The target is a response regulator transcription factor from Gammaproteobacteria.

Target sequence: MIHILIADDHPLFREAIRNATQRQFNDAQIGETGSLEESLDYLDQHPDLDLVLLDLNMPGMDGLNGIVTLRNTHPDVAVVVLSAEENKNVVLQSMAYGAVGFITKSMPRENIIDAIKQVLDGQAFLPPDIIRQSETSGNRRPDHAIPSEVISSLTRRQLLVFERMAKGESNKQIGYELKIAETTVKAHVSAILRKLNVQNRMKAVLCAAAIDFDHYLHRSR

Starting binder sequence: SEEERRRVLEQLRDIYKDFVKDLRNVAEEVGVKKARKLVKQFIKEGKKIVKEGEKASVRKQRRLIKAMMKLIVESHDAIEAEDDKAEAADSN

A model of the two together, with the target as the first chain:
């Protein structure tokens, strides 16, 4: 079950996106906020949030700085930017600040749903016109090869957490199984993402498919 | 708002409570004498963060929650590193 936040201060647009998302993802949990402060509060209360659709033009945003704030406080959440602008510089700067997708509000709802699907699959999403304008690798593709040195740099607890992340367990489920607090799990998830140099949890899960955890946890003995 | 501030402060306090419990469990699992001293030091650091949050704005309280979460990882890494050192010394 996925958990999505729609952070936009335009009620009619939020309702349209909520309806389209709910139709495509029947079991989705969907939150709604109208400011950066409300969005940060929502993220604090829902540590298992998968993705935020973040409007650049709402109260408390300071242009693109809201992306940085959200990424610094909740690095395990995928950020997809919503904007009325199709400016190439805004798109590229959003990606540089850690957004994994960029959607214009003029896009058909089907494209917004496709962007959500691609981001949940660990892909980046960019407007087609930006891609055609000489961006040869503007979207991020999954890189399934993580150097063994990086995986070896994880502590035993981080490896145990990462193994369960790879199985699709929520932070709450991981905490229950490892007998640690959910906030402790979230802290370790953030450290794991940083060491792996990936931008979100979904990318880490995709990269984990090739990892032999029994080897790194020394369980074949 | 003051209600929001109170709620975020309680969140910070709850994280600290869980931090202390989990840290003591990690230290007991490794069983190294130096881990007890590290636990005491890290608990004091976490308490200072909570005290700073008691009179802080909501924005500051959120930064302190982030600081507490960094402390969780840092403390667990430090205890595991002391366990590794103790095992290496015993092999001599």
């Amino acid at each position: 079950m996925i958990h999505i936040l729609i952070a936009d201060d335009h009620p009619l647009f939020r309702e349209a996106i909520r309806n389209a998302t709910q139709r495509q993802f029947n079991d989705a949990q969907i939150g709604e906020t109208g400011s950066l402060e409300e969005s940060l509060d929502y993220l604090d209360q829902h540590p298992d949030l998968d993705l935020v659709l973040l409007d650049l033009n709402m109260p408390g945003m300071d242009g693109l700085n809201g992306i940085v704030t959200l990424r610094n406080t909740h690095p395990d959440v995928a950020v997809v930017v919503l904007s009325a602008e199709e400016n190439k510089n805004v798109v590229l700067q959003s990606m540089a600040y850690g957004a994994v997708g960029f959607i214009t509000k003029s896009m058909p709802r089907e494209n917004i749903i496709d962007a959500i699907k691609q981001v949940l699959d660990g892909q980046a999403f960019l407007p087609p016109d930006i891609i055609r304008q000489s961006e040869t690798s503007g979207n991020r593709r999954p890189d399934h090869a993580i150097p063994s040195e990086v995986i070896s740099s994880l502590t035993r607890r981080q490896l145990l957490v990462f193994e369960r992340m790879a199985k699709g367990e929520s932070n709450k489920q991981i905490g229950y199984e490892l007998k640690i607090a959910e906030t402790t799990v979230k802290a370790h998830v953030s450290a794991i993402l940083r060491k792996l140099n990936v931008q979100n949890r979904m990318k880490a899960v995709l990269c984990a498919a090739a990892i032999d955890f029994d080897h790194y946890l020394h369980r074949s003995r | 708002s003051e209600e929001e501030r109170r709620r975020v402060l309680e969140q910070l306090r709850d994280i600290y409570k869980d931090f202390v419990k989990d840290l003591r469990n990690v230290a007991e699992e490794v069983g190294v004498k130096k881990a007890r001293k590290l636990v005491k030091q890290f608990i004091k650091e976490g308490k200072k963060i909570v005290k700073e949050g008691e009179k802080a704005s909501v924005r500051k309280q959120r930064r302190l929650i982030k600081a507490m979460m960094k402390l969780i990882v840092e403390s667990h890494d430090a205890i595991e590193a002391e366990d590794d050192k103790a095992e290496a010394a015993d092999s001599n």

All structures and outcomes here are computational predictions, and none has been measured in the laboratory.

## Trial 1: V26L

The V26L mutation, in helix 1 of the starting binder, strengthens the modelled interaction, and this variant becomes the reference, the best design so far. Both valine and leucine lie against target Arg157, but the longer leucine may cover the arginine's hydrocarbon stem better. Elsewhere, binder Met69 gains contact with target Thr183, while binder Glu80 loses its salt bridge to Arg157.

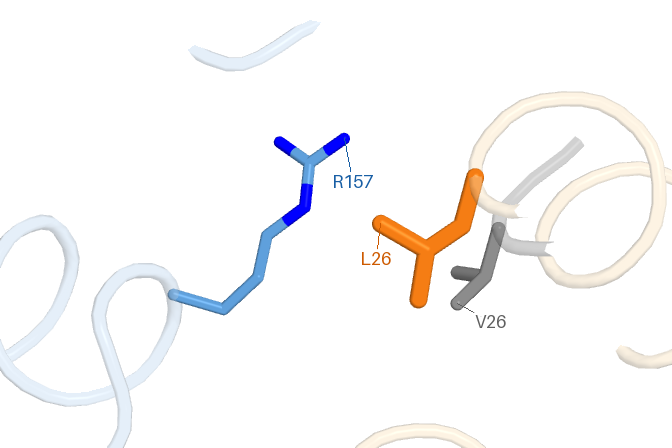
V26L beside target Arg157, with the old side chain in gray, the new one in orange and the target in blue. Only one of the repeated predictions is pictured each time, with dashes for its possible hydrogen bonds; some don't hold up in repeat predictions, and the text doesn't count them.

## Trial 2: H76T

With H76T in helix 3, the modelled interface deteriorates sharply, and the reference keeps its histidine. Binder His76 rests against target His188, whereas the variant cannot be placed reliably on the target. A short, branched threonine probably cannot reproduce the reach or flat surface of the histidine ring.

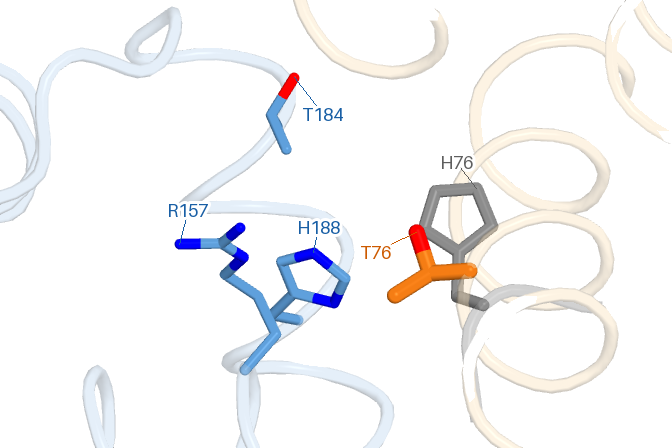
H76T shown with target Arg157, Thr184 and His188.

## Trial 3: Q11E

Q11E in helix 1 leaves the modelled interaction essentially unchanged and is not carried forward. Neither glutamine nor glutamate makes a consistent contact with the target, which may be why the added negative charge matters so little.

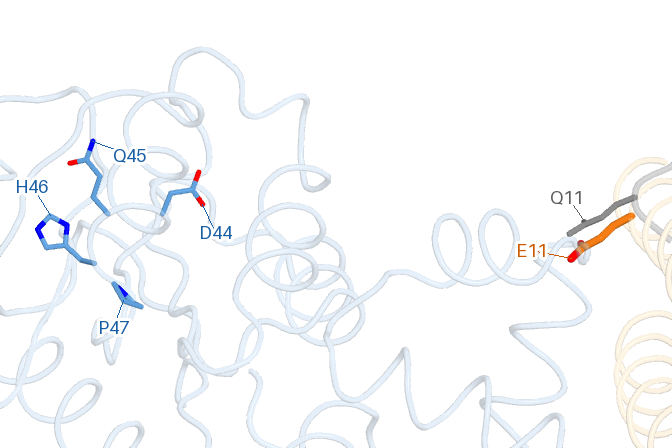
Q11E with target Asp44, Gln45, His46 and Pro47.

## Trial 4: D22L

The modelled interaction gets much weaker with D22L in helix 1, so the mutation is dropped. In the reference, binder Asp22 touches target Ile180 and forms hydrogen bonds to Thr184 and the backbone of Ala181. Leucine's side chain cannot accept hydrogen bonds, a likely reason that no dependable binding arrangement emerges for the variant.

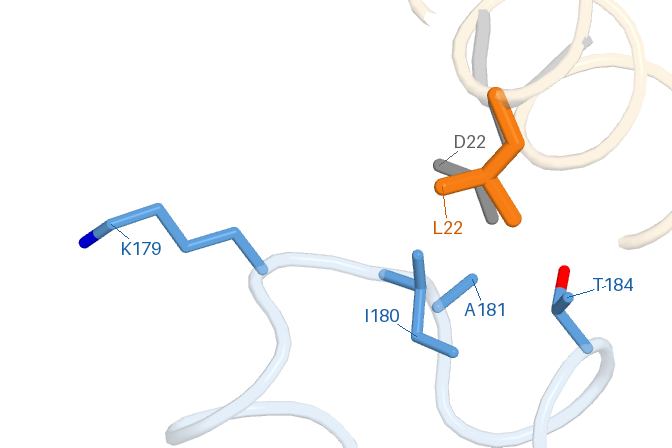
D22L superimposed on the reference pose, with target Lys179, Ile180, Ala181 and Thr184.

## Trial 5: I72F

I72F in helix 3 causes a large deterioration of the modelled interface and is set aside. Binder Ile72 fits against Thr184 and Ala187 on a target helix. The variant's position on the target is uncertain, but a rigid aromatic ring may be too bulky for this close approach between helices.

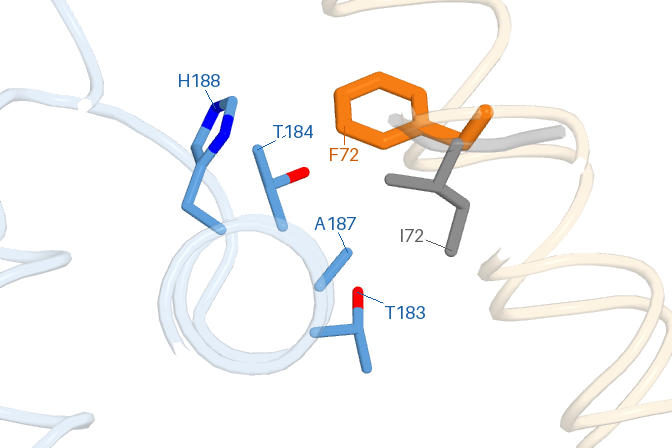
I72F near target Thr183, Thr184, Ala187 and His188.

## Trial 6: I72E

At the same position, I72E greatly weakens the modelled interaction, and isoleucine stays. The reference's packing against target Thr184 and Ala187 gives way to a poorly defined complex. Burying a charge next to the alanine methyl group is probably costly, and together with the phenylalanine result this suggests that both shape and nonpolar character matter.

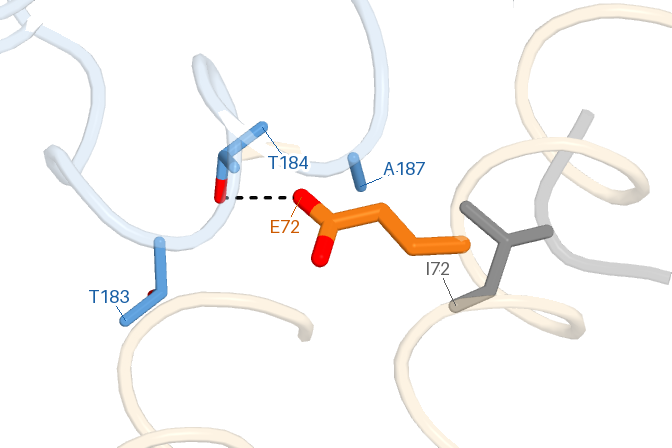
I72E near target Thr183, Thr184 and Ala187.

## Trial 7: E29W

When E29W is introduced in helix 1, the modelled interface deteriorates severely, and the reference stands. Binder Glu29 forms a salt bridge with target Arg157, while the tryptophan variant has no clear docking position. Loss of the charge pair is a plausible cause, although the added bulk could also contribute.

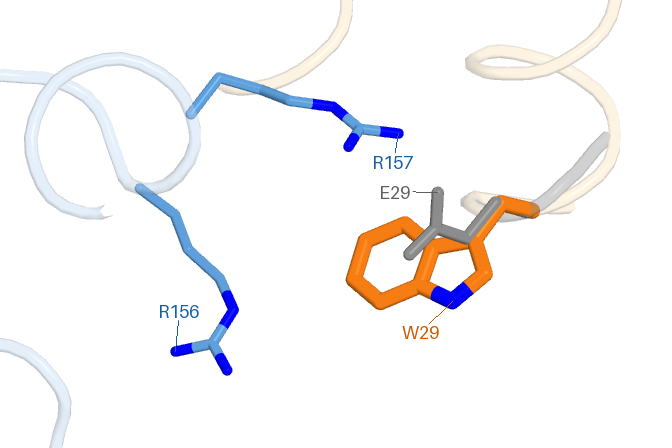
E29W overlaid on the reference pose, with target Arg156 and Arg157.

## Trial 8: D22F

D22F in helix 1 makes the modelled interaction far weaker and is rejected. The complex is not reliably predicted, and phenylalanine has no means of replacing the aspartate's hydrogen bonds to target Ala181 and Thr184. Since leucine fares similarly, the site appears to need a compact polar group more than extra hydrophobic surface.

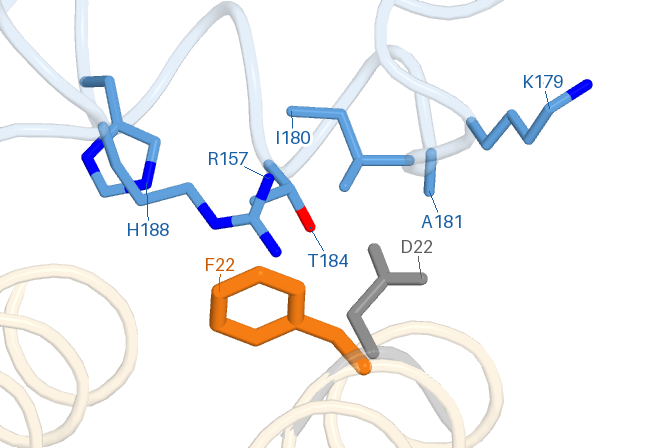
D22F placed on the reference pose, with target Arg157, Lys179, Ile180, Ala181, Thr184 and His188.

## Trial 9: D77E

With D77E in helix 3, the modelled interface improves, and the variant becomes the reference. Binder Asp77 only grazes target Thr155, Gln158 and Lys195. Glu77 instead sits against Thr155, hydrogen bonds to Gln158 and forms a salt bridge with Lys195, so the extra methylene seems to bring the same charge within reach of its partners. Binder Glu80 also gains a hydrogen bond to Thr155.

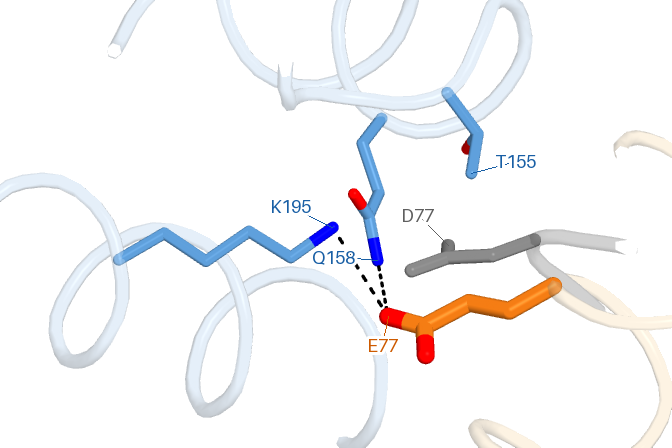
D77E among target Thr155, Gln158 and Lys195.

## Trial 10: H76L

H76L in helix 3 yields a much weaker modelled interaction and is not kept. It removes the ring that lies against target His188, and the variant's placement is unresolved. As neither leucine nor threonine substitutes for histidine, the site may depend on the ring's flat shape, its polar nitrogens or both.

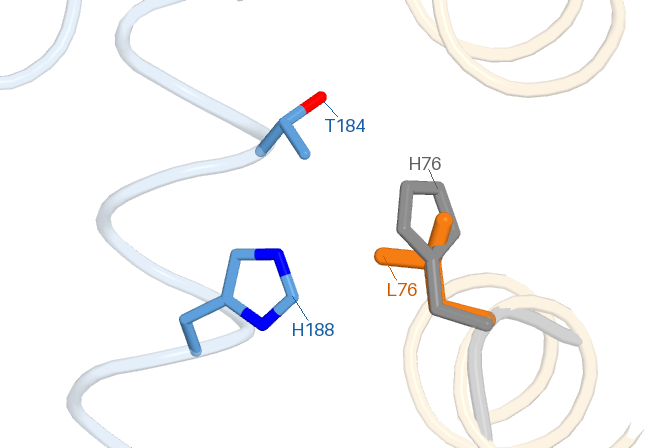
H76L shown with target Thr184 and His188.

## Trial 11: R62W

The modelled interaction holds steady with R62W in helix 3, and the reference retains arginine. Binder Arg62 hydrogen bonds to target Gln29, touches His46, Pro47 and Asp48, and forms a salt bridge with Asp48. Tryptophan instead lies along target Gln45, His46 and Pro47, while binder Met69 loses contact with target Thr183. Either the new packing offsets the lost polar contacts, or this patch contributes little.

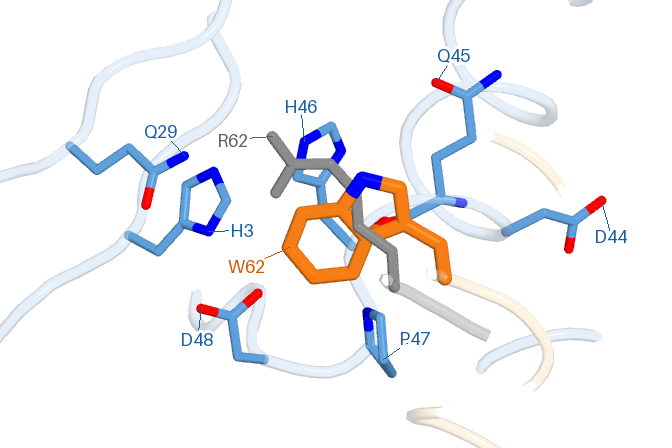
R62W with target His3, Gln29 and the stretch from Asp44 to Asp48.

## Trial 12: E87V

E87V, near the end of helix 3, makes no appreciable difference to the modelled interaction and is not adopted. Neither side chain engages the target consistently, which fits a position outside the interface. Binder Leu26 loses its contact with target Arg157 in this model, without an evident penalty.

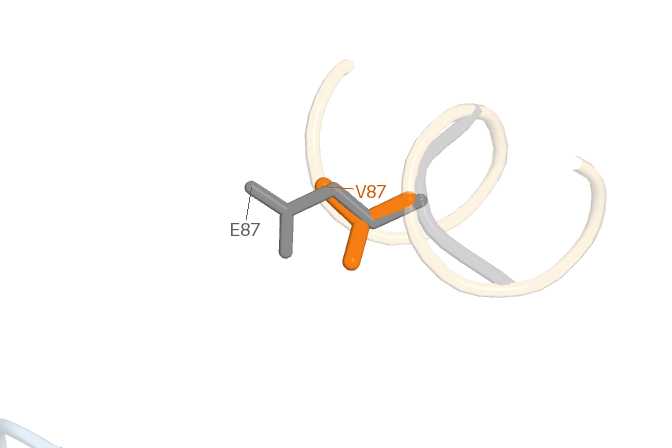
E87V with the reference binder overlaid on the variant's pose, and no target residue near enough to draw.

## Trial 13: E4D

After E4D, near the start of helix 1, the modelled interaction is about as strong as before, and the reference is unchanged. Binder Glu4 hydrogen bonds to target Gln29, whereas the shorter aspartate has no stable partner and the binder shifts on the target. That hydrogen bond therefore appears dispensable.

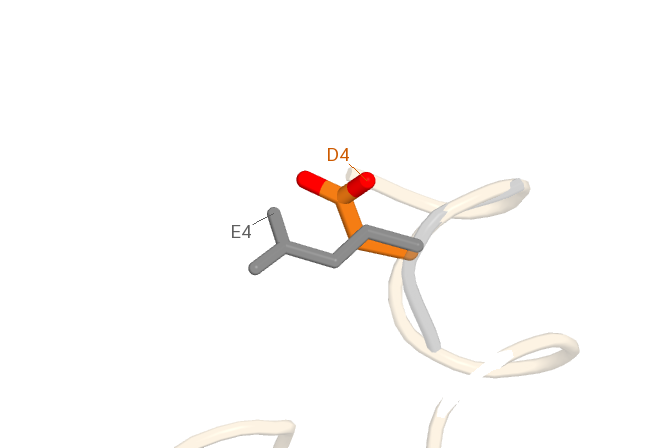
E4D with the reference binder superimposed on the variant's pose, and no target residue within drawing range.

## Trial 14: E80W

E80W in helix 3 weakens the modelled interaction drastically and is discarded. Binder Glu80 nestles against target Thr155, Arg156 and Arg157, hydrogen bonding to the threonine and to the backbone of both arginines. No trustworthy pose is obtained with tryptophan. A carboxylate suits the exposed backbone amides at the start of a target helix, a role that a bulky indole is unlikely to fill.

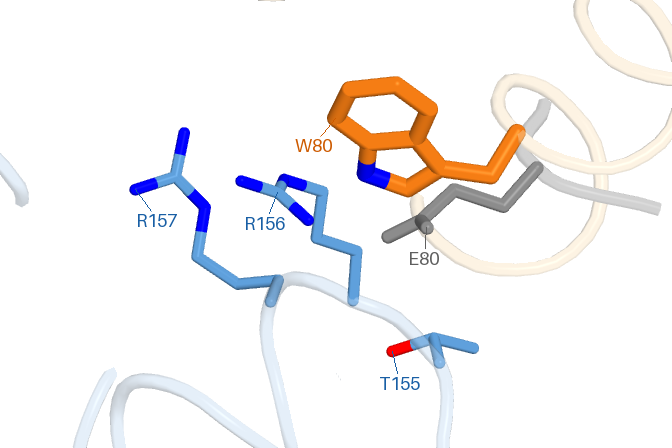
E80W beside target Thr155, Arg156 and Arg157.

## Trial 15: D83E

The modelled interaction gets stronger with D83E in helix 3, and the mutation joins the reference. Binder Asp83 has no lasting target contact, but Glu83 forms a salt bridge with target Arg157, presumably thanks to its greater length. Binder Glu80 also regains its salt bridge to that arginine, while binder Met69 loses contact with target Thr183.

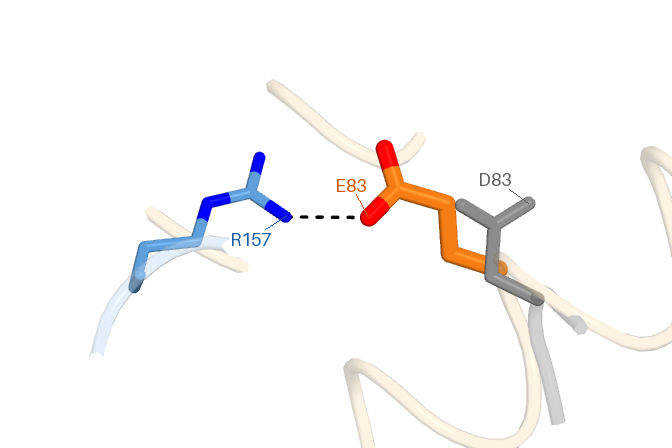
D83E beside target Arg157.

## Trial 16: E83Q

With E83Q, the modelled interface deteriorates, so glutamate remains. The salt bridge from binder position 83 to target Arg157 disappears with no steady contact in its place, and binder Glu80 loses its own bridge to that residue. Glutamine has the length without the charge and aspartate has the charge without the length, suggesting that this position needs both.

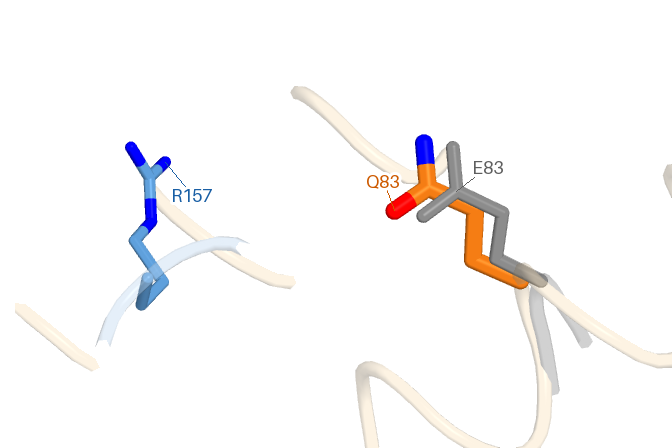
E83Q shown with target Arg157.

## Trial 17: E77S

E77S in helix 3 leaves the modelled interaction far weaker and is not retained. Serine only brushes target Thr155 and lacks the glutamate's hydrogen bond to Gln158 and salt bridge to Lys195. Binder Glu80 trades packing on target Thr155 for Arg156, and binder Leu26 and Glu83 lose their contacts with target Arg157. Glu77 may thus help hold the neighboring interface in place.

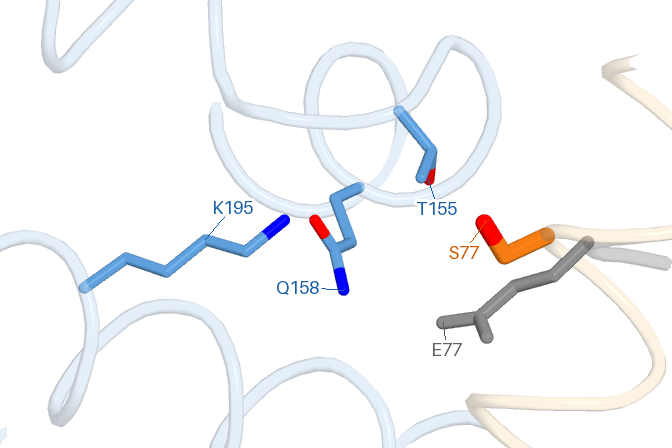
E77S among target Thr155, Gln158 and Lys195.

## Trial 18: L26Q

The modelled interface deteriorates greatly with L26Q in helix 1, and the reference keeps leucine. Glutamine still lies against target Arg157, but binder Glu83 loses its salt bridge to that residue and binder Glu80 loses its hydrogen bond to target Thr155. Binder His76 gains contact with target Thr184. A nonpolar neighbor may position the arginine more favorably, although contact alone does not explain the ranking, since valine, leucine and glutamine all touch it.

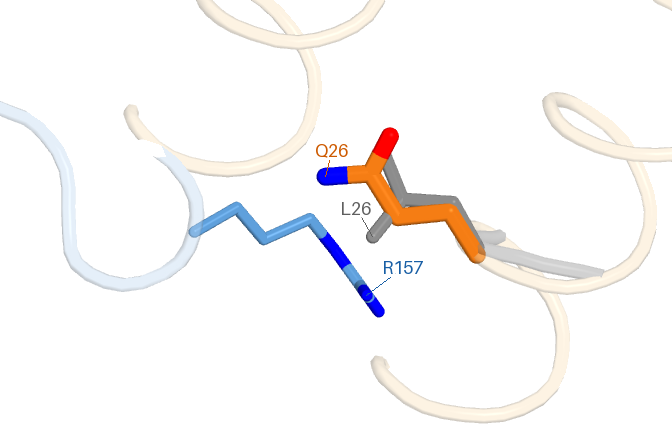
L26Q beside target Arg157, with the reference binder overlaid on the variant's pose.

## Best design and target preferences

The best design carries V26L+D77E+D83E. Its modelled interaction is far stronger than that of the starting binder, and its interface is predicted with confidence.

Final binder sequence: SEEERRRVLEQLRDIYKDFVKDLRNLAEEVGVKKARKLVKQFIKEGKKIVKEGEKASVRKQRRLIKAMMKLIVESHEAIEAEEDKAEAADSN

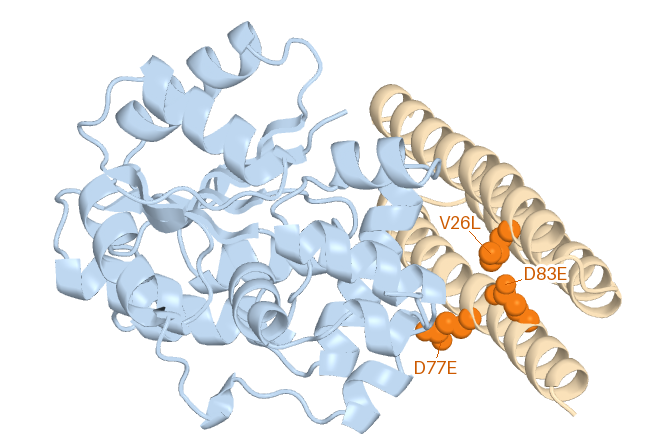
The whole final complex, with the target in pale blue, the binder in pale orange and the side chains that differ from the start as orange spheres.

The predictions favor a binder that surrounds target Arg157 with acidic side chains, using glutamates at binder positions 29, 80 and 83, with a nonpolar leucine at 26 alongside. Binder Glu80 also engages target Thr155 and the adjoining backbone, while binder Glu77 extends the polar network to target Gln158 and Lys195. Reach appears to matter at 77 and 83, where glutamate is preferred to aspartate.

Along the target stretch from Ile180 to Ala191, the predictions favor a hydrogen-bonding aspartate at binder position 22, an aliphatic isoleucine at 72 and a histidine at 76 facing target His188. Binder Asp18, Met69 and Val73 also contact this stretch, but their preferences are untested. The mutations tried at binder positions 4, 11, 62 and 87 have little predicted effect.

The changes to avoid, according to the predictions, are hydrophobic replacements for the acids at 22, 29 and 80, aromatic bulk or negative charge at 72, threonine or leucine at 76, a short side chain at 77, and glutamine at 26 or 83.